Target, a glutaredoxin domain-containing protein: MDVVIYSRRDCLETAVMRDYLTRMGVDFRELAVDGDAGARLAWEDLDGQVTPLLVIDQRRIVRGLDLTRLDQIFGFIGC

Starting design, a 74-residue minibinder: SIITATAKLKSGKIVPLQILRLKDPDGRDVLYISAKHDGKSLLLTVDLTDRPDASRSEMIRLAIAKAREELDNQ

In silico complex, binder last:
Amino acid sequence: MDVVIYSRRDCLETAVMRDYLTRMGVDFRELAVDGDAGARLAWEDLDGQVTPLLVIDQRRIVRGLDLTRLDQIFGFIGC
Amino acid sequence: SIITATAKLKSGKIVPLQILRLKDPDGRDVLYISAKHDGKSLLLTVDLTDRPDASRSEMIRLAIAKAREELDNQ
């Protein structure tokens, strides 16, 4: 599974998403749109109007901090 | 929906806070707090499940108290 977060530095919503993914055991990498021109362009190509923006396996997109949708995607039932 | 505030530590240091209240998918009502201290940002949480009607000023007070608890040495 390839998980990428497009983020800005000092963004609380990104920190919450990072914490969520870490707690769920999901490996991810971050690309800072305010510190990397390549990341900025890729984010803009995804119609990036918000951060965080999450891309899974180069096709599934979660825009903004949407914990309900993240749970639908990564929600392993903690039976 | 992000609230900003500051906490003053016993050391005299001023800690900028960002505060966001969210309902987790498991039903908990959580106050997420980013505290910027010594060039680092720490993520802190306060469970508000027992305080469903917490006001904006109460959330700020709780965030400041949490930041002091975590950043003032034991």
């Amino acid at each position: 599974m390839d998980v990428v977060i497009y983020s800005r530095r000092d963004c609380l919503e990104t920190a919450v998403m990072r914490d969520y993914l870490t707690r769920m055991g999901v490996d991810f990498r971050e690309l800072a749109v305010d510190g990397d021109a390549g990341a900025r362009l890729a984010w803009e190509d995804l119609d990036g109007q918000v951060t965080p923006l999450l891309v899974i396996d180069q096709r599934r997109i979660v825009r903004g901090l949407d914990l309900t949708r993240l749970d639908q995607i990564f929600g392993f039932i903690g039976c | 929906s992000i609230i900003t505030a500051t906490a003053k530590l016993k050391s005299g240091k001023i800690v900028p806070l960002q505060i966001l209240r969210l309902k987790d998918p498991d039903g908990r009502d959580v106050l997420y707090i980013s505290a910027k201290h010594d060039g680092k940002s720490l993520l802190l949480t306060v469970d508000l499940t027992d305080r469903p009607d917490a006001s904006r000023s109460e959330m700020i007070r709780l965030a400041i108290a949490k930041a002091r608890e975590e950043l003032d040495n034991q």

The target site combines helix residues (Leu12, Glu13, Ala15, Val16, Asp19, Tyr20, Arg23, Met24, Leu67) with loop residues Asp10, Cys11 and Leu65. All mutations are in the binder. Structures and outcomes are computed, not measured, with each effect judged by comparing predicted interfaces.

## Step 1: Leu22 and Ser34

Leu22 to Ala and Ser34 to Gly trim strand residues that touch target Leu65 and Leu12, respectively. With both included, the binder is predicted to outbind the start, and it becomes the running best. Both positions now only graze the target, but binder Asp24 reaches target Arg23, and binder Pro25 shifts from target Leu67 to Tyr20 and Arg23. Smaller residues may let the sheet resettle, though neither is tested alone.

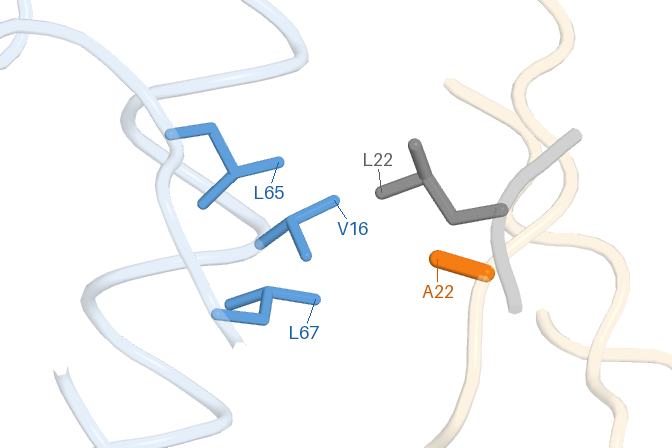
Leu22 to Ala near target Val16, Leu65 and Leu67, with the old side chain gray, the new one orange and target residues blue. These views use one predicted model apiece and draw its polar contacts as dashes; the text goes by what most predictions agree on, which may be fewer bonds.

## Step 2: Lys36

Lys36 to Gln, on strand 3, replaces the salt-bridge partner of target Asp10. The prediction is a probably neutral change, and Lys36 stays. Gln36 only brushes that aspartate, suggesting the bridge contributes little.

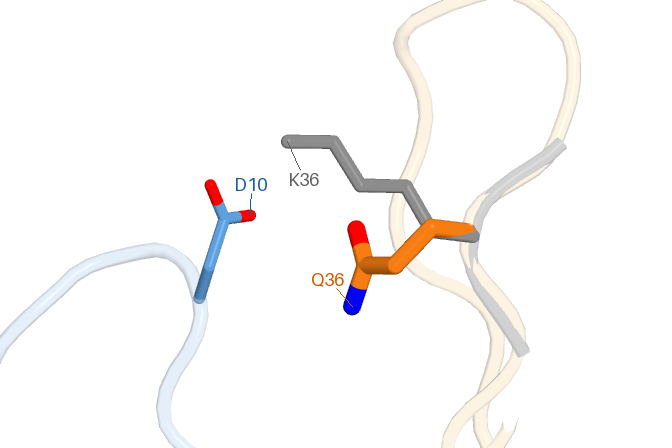
Lys36 to Gln beside target Asp10.

## Step 3: Leu43

Leu43 to Phe enlarges a strand 4 residue lying against target Ala15 and Asp19. When it is introduced, the modelled complex is tighter, so it is kept. The ring also covers target Leu12 and Val16, probably filling this hydrophobic helix face better, and binder Gln18 regains a hydrogen bond to the target Asp10 backbone.

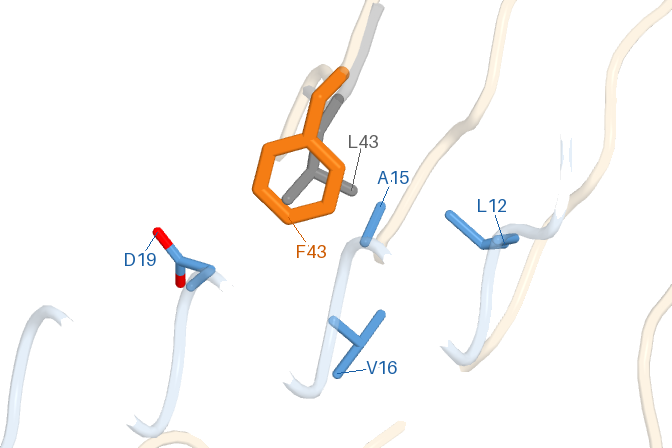
Leu43 to Phe with target Leu12, Ala15, Val16 and Asp19.

## Step 4: Pro25

Pro25 to Lys alters a loop residue resting on target Tyr20, Arg23 and Met24. This reads as a large loss for predicted binding, and Pro25 stays. Lysine keeps those neighbors, but binder Asp24 loses its salt bridge to target Arg23, and Gln18 its bond to target Asp10. Proline's rigidity may hold the loop in place.

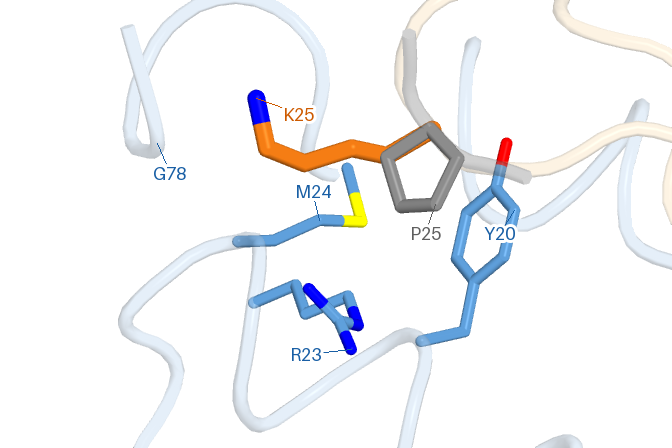
Pro25 to Lys with target Tyr20, Arg23 and Met24.

## Step 5: Lys36

Lys36 to Thr shortens and neutralizes the side chain paired with target Asp10. According to the model, it likely has no effect on binding, and it is not kept. Thr36 makes no lasting contact, again suggesting a dispensable salt bridge.

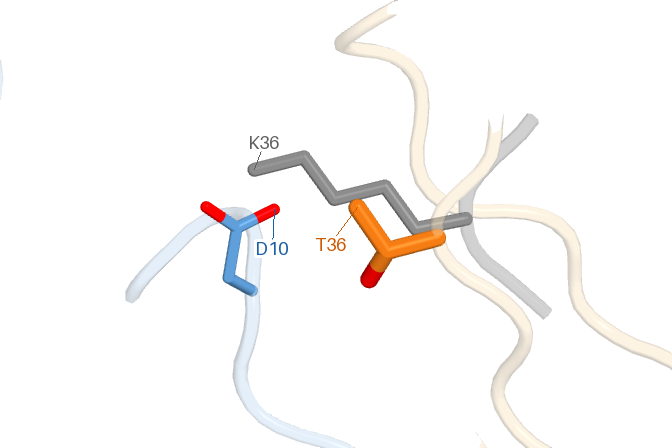
Lys36 to Thr beside target Asp10.

## Step 6: Ser41 and Phe43

Ser41 to His and Phe43 to Tyr both alter strand 4, where the serine hydrogen-bonds to target Asp10 and the phenylalanine covers the helix face. With this pair, the binder is expected to fall far below the running best. His41 keeps the bond, but Tyr43 loses target Val16 and Asp19, and binder Gln18 and Lys36 lose their bonds to target Asp10. A hydroxyl may suit the hydrophobic patch poorly, though either mutation could be responsible.

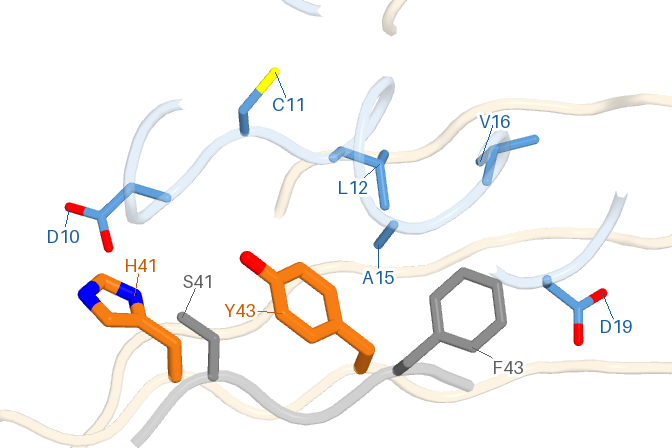
Ser41 to His and Phe43 to Tyr with target Asp10, Leu12, Val16 and Asp19.

## Step 7: Lys23

Lys23 to Leu changes a strand 2 residue that only skims target Tyr20 and Leu67. The prediction is probably a worse binder, so Lys23 stays. Leucine is equally peripheral, and although binder Gln18 loses its bond to target Asp10, the contacts do not clearly explain the result.

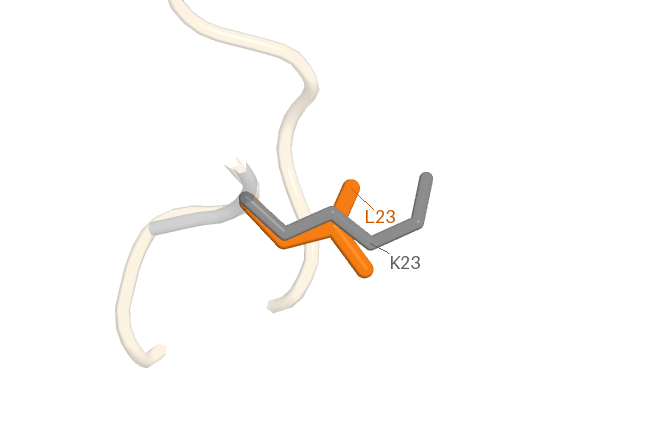
Lys23 to Leu, with no target residue near enough to draw.

## Step 8: Ser41

Ser41 to Tyr puts a ring where serine hydrogen-bonds to target Asp10. Once it is introduced, the computed complex is tighter, and it joins the running best. Tyr41 lies against target Asp10 and Cys11 and hydrogen-bonds to the Leu12 backbone. It likely helps by burying more surface while still offering a polar anchor.

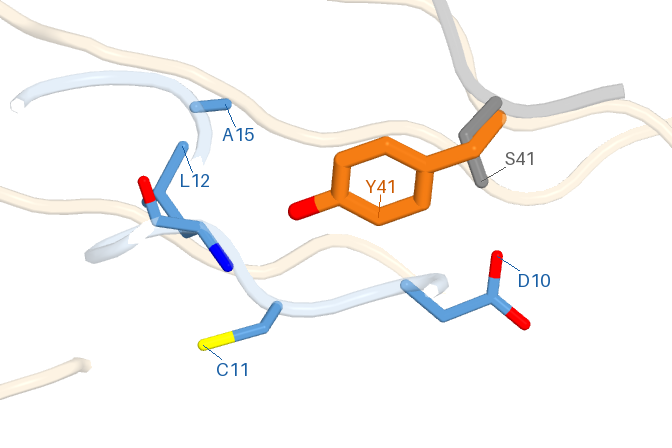
Ser41 to Tyr with target Asp10, Cys11, Leu12 and Ala15.

## Step 9: Phe43

Phe43 to Val shrinks the residue spanning target Leu12, Ala15, Val16 and Asp19. This amounts to a large loss for predicted binding, and Phe43 stays. Valine seems too short for the patch, scarcely reaching target Leu12 and Ala15. A new hydrogen bond from binder Tyr32 to target Asp19 does not compensate.

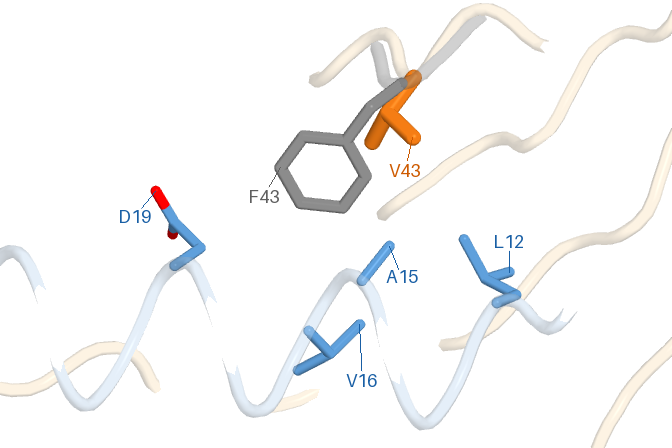
Phe43 to Val with target Leu12, Ala15, Val16 and Asp19.

## Step 10: Pro25 and Tyr41

Pro25 to Leu changes the contact with target Tyr20, Arg23 and Met24, and Tyr41 to Glu the contact with target Asp10, Cys11 and Leu12. The model says the pair likely diminishes binding greatly, and neither is kept. Leu25 retains its neighbors, but binder Asp24 and Asp26 lose their salt bridges to target Arg23. Glu41 bonds to the target Asp10 backbone but brings like charges together. Loop disturbance and repulsion may both contribute.

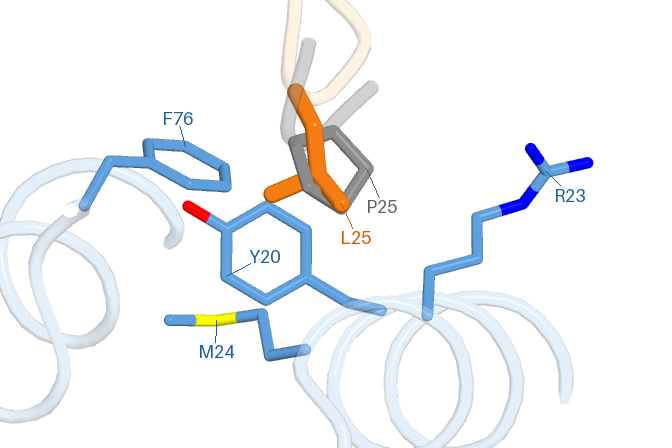
Pro25 to Leu with target Tyr20, Arg23 and Met24.

## Step 11: Ala22 and Tyr41

Ala22 to Trp enlarges a residue grazing target Leu67, while Tyr41 to Asn removes the ring beside target Asp10 and Cys11. With both included, the binder is predicted to underperform the running best by far. Trp22 reaches target Val16, Tyr20, Leu65 and Leu70, and Asn41 bonds to target Asp10, but binder Gln18 loses its hydrogen bonds and Ile2 leaves target Leu12. Added bulk may shift the sheet, though losing Tyr41 could also explain the result.

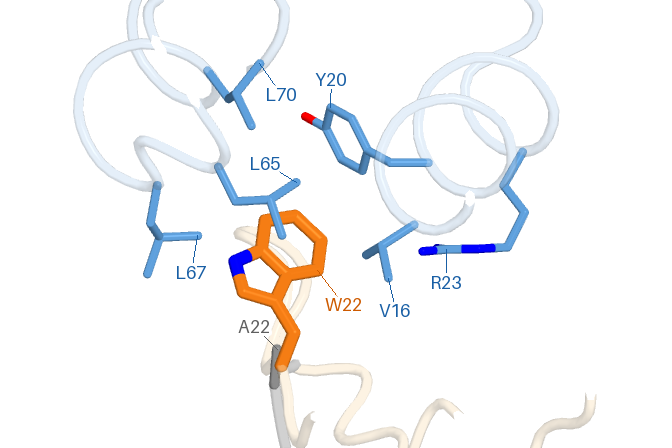
Ala22 to Trp with target Val16, Tyr20, Leu65 and Leu70.

## Step 12: Pro25 and Tyr41

Pro25 to Lys and Tyr41 to Ala replace the rings facing target Tyr20 and Asp10, respectively. The prediction is probably a much worse binder, and both are dropped. The model cannot place this variant reliably, so its contacts are unknown. Lys25 is already costly alone in step 4.

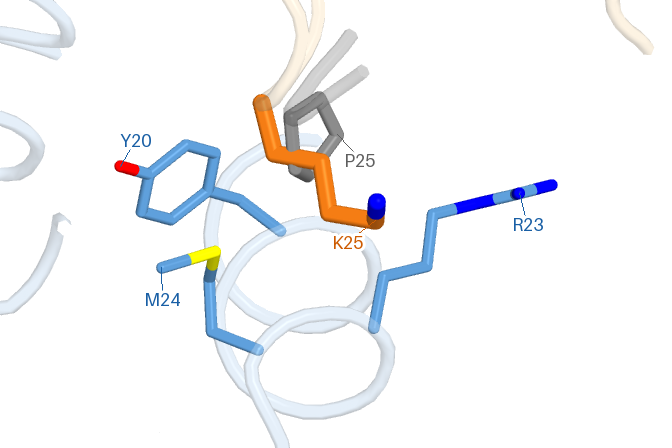
Pro25 to Lys near target Tyr20, Arg23 and Met24.

## Step 13: Asp24 and Tyr32

Asp24 to Arg reverses a charge paired with target Arg23, and Tyr32 to Phe removes the hydroxyl from a ring touching target Val16. When they are introduced, predicted binding is about the same, and neither is kept. Arg24 sits near the like-charged target Arg23 but bridges to Asp19, while Phe32 contacts target Val16 and Asp19. Binder Asp26 loses its salt bridge, so gains and losses may cancel.

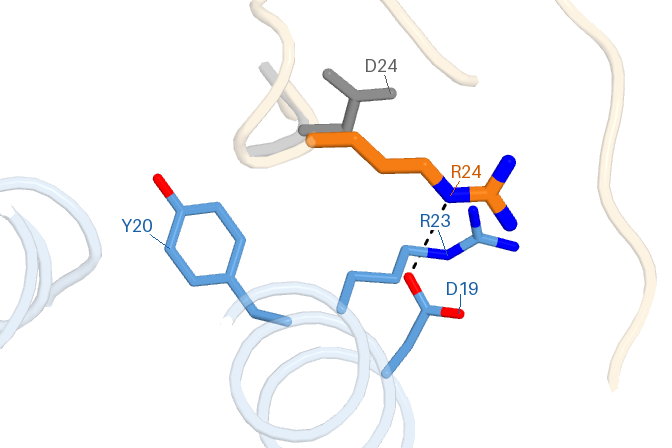
Asp24 to Arg with target Asp19, Tyr20 and Arg23.

## Step 14: Gln18 and Phe43

Gln18 to Asn shortens a strand 2 residue bonded to the target backbone at Asp10 and Leu12, and Phe43 to Leu takes the ring off the helix face. Together they are a non-event for predicted binding, and the running best stands. Asn18 loses the bonds and Leu43 touches only target Ala15 and Asp19. Binder Tyr41 now leans on target Leu12, perhaps covering for the missing ring.

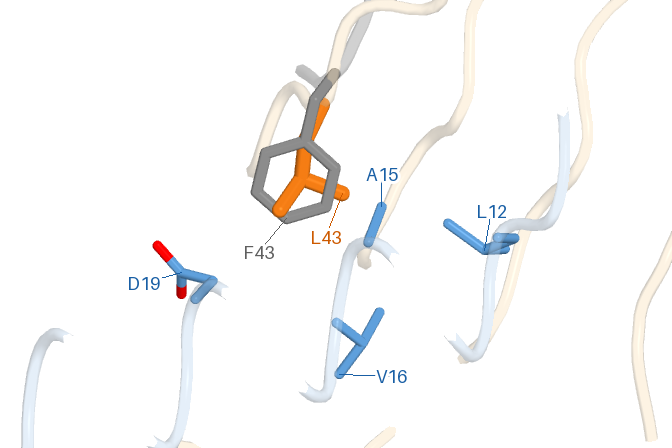
Phe43 to Leu with target Leu12, Ala15, Val16 and Asp19.

## Step 15: Ile19 and Arg28

Ile19 to Leu changes a residue skimming target Leu12, and Arg28 to Tyr removes a positive charge near target Arg23. By the model's account, the pair likely leaves binding unchanged, and it is not kept. Leu19 stays marginal and Tyr28 finds no stable partner, suggesting both are peripheral. Binder Gln18 loses its bond to target Asp10 without evident cost.

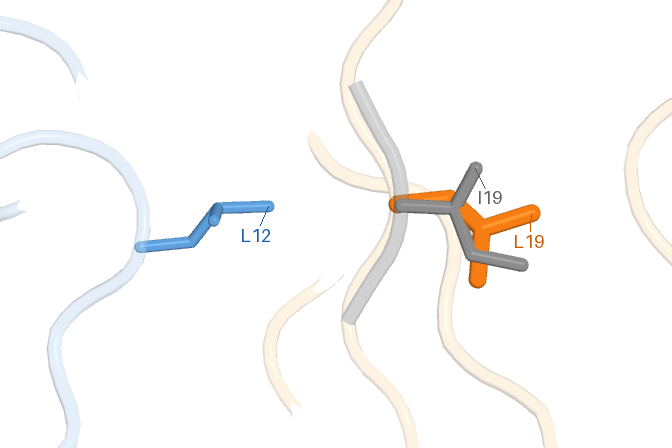
Ile19 to Leu beside target Leu12.

## Step 16: Tyr32

Tyr32 to Arg replaces the strand 3 ring lying on target Val16. With it included, the binder is expected to trail the running best by a wide margin. No reliable bound arrangement emerges, so contacts cannot explain the loss. A flexible, charged side chain plausibly suits this hydrophobic spot less than a ring does.

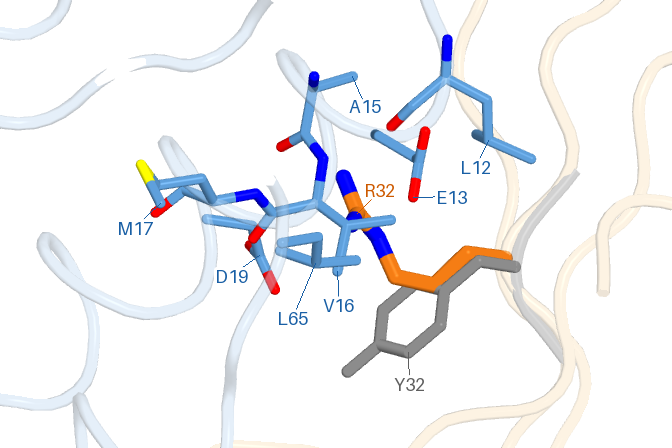
Tyr32 to Arg, laid onto the earlier design's pose, with target Leu12, Val16 and Asp19.

## Step 17: Pro25

Pro25 to Phe changes the loop residue against target Tyr20, Arg23 and Met24. This counts as a loss for predicted binding, and Pro25 stays. Phenylalanine keeps those contacts, but binder Asp24 and Asp26 lose their bridges to target Arg23, again suggesting that loop shape matters.

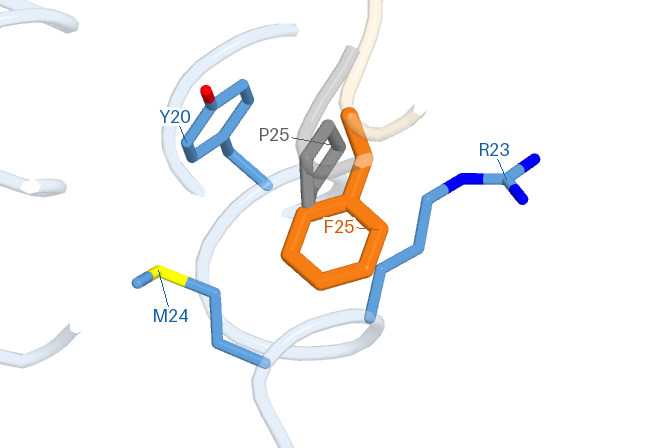
Pro25 to Phe with target Tyr20, Arg23 and Met24.

## The final design

The overall best carries Leu22 to Ala, Ser34 to Gly, Leu43 to Phe and Ser41 to Tyr. It is predicted to bind far better than the start, with a confidently modelled interface.

Final sequence: SIITATAKLKSGKIVPLQILRAKDPDGRDVLYIGAKHDGKYLFLTVDLTDRPDASRSEMIRLAIAKAREELDNQ

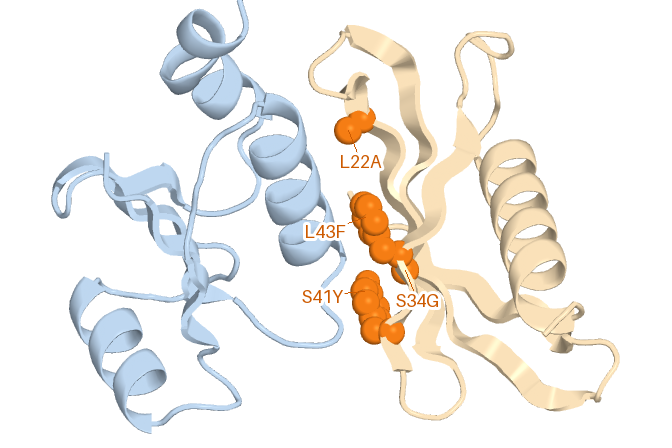
The whole final complex, with the target pale blue, the binder pale orange and side chains that differ from the start as orange spheres.

## What the target wants

The predictions favor aromatic residues on binder strand 4: Tyr41 against target Asp10, Cys11 and the Leu12 backbone, and Phe43 across target Leu12, Ala15, Val16 and Asp19. Leucine at 43 is tolerated alongside binder Tyr41 and Asn18. They also favor a ring at binder position 32 over target Val16, and proline at 25 against target Tyr20, Arg23 and Met24, with flanking aspartates able to pair with that arginine. Small residues at binder positions 22 and 34 help as a pair, while 36 tolerates losing its charge.

In the binder, the predictions argue against replacing Pro25, shrinking 43 to valine, or putting arginine at 32 or leucine at 23. Trp22, Tyr43 and replacements for Tyr41 are also suspect, though each appears only alongside another mutation.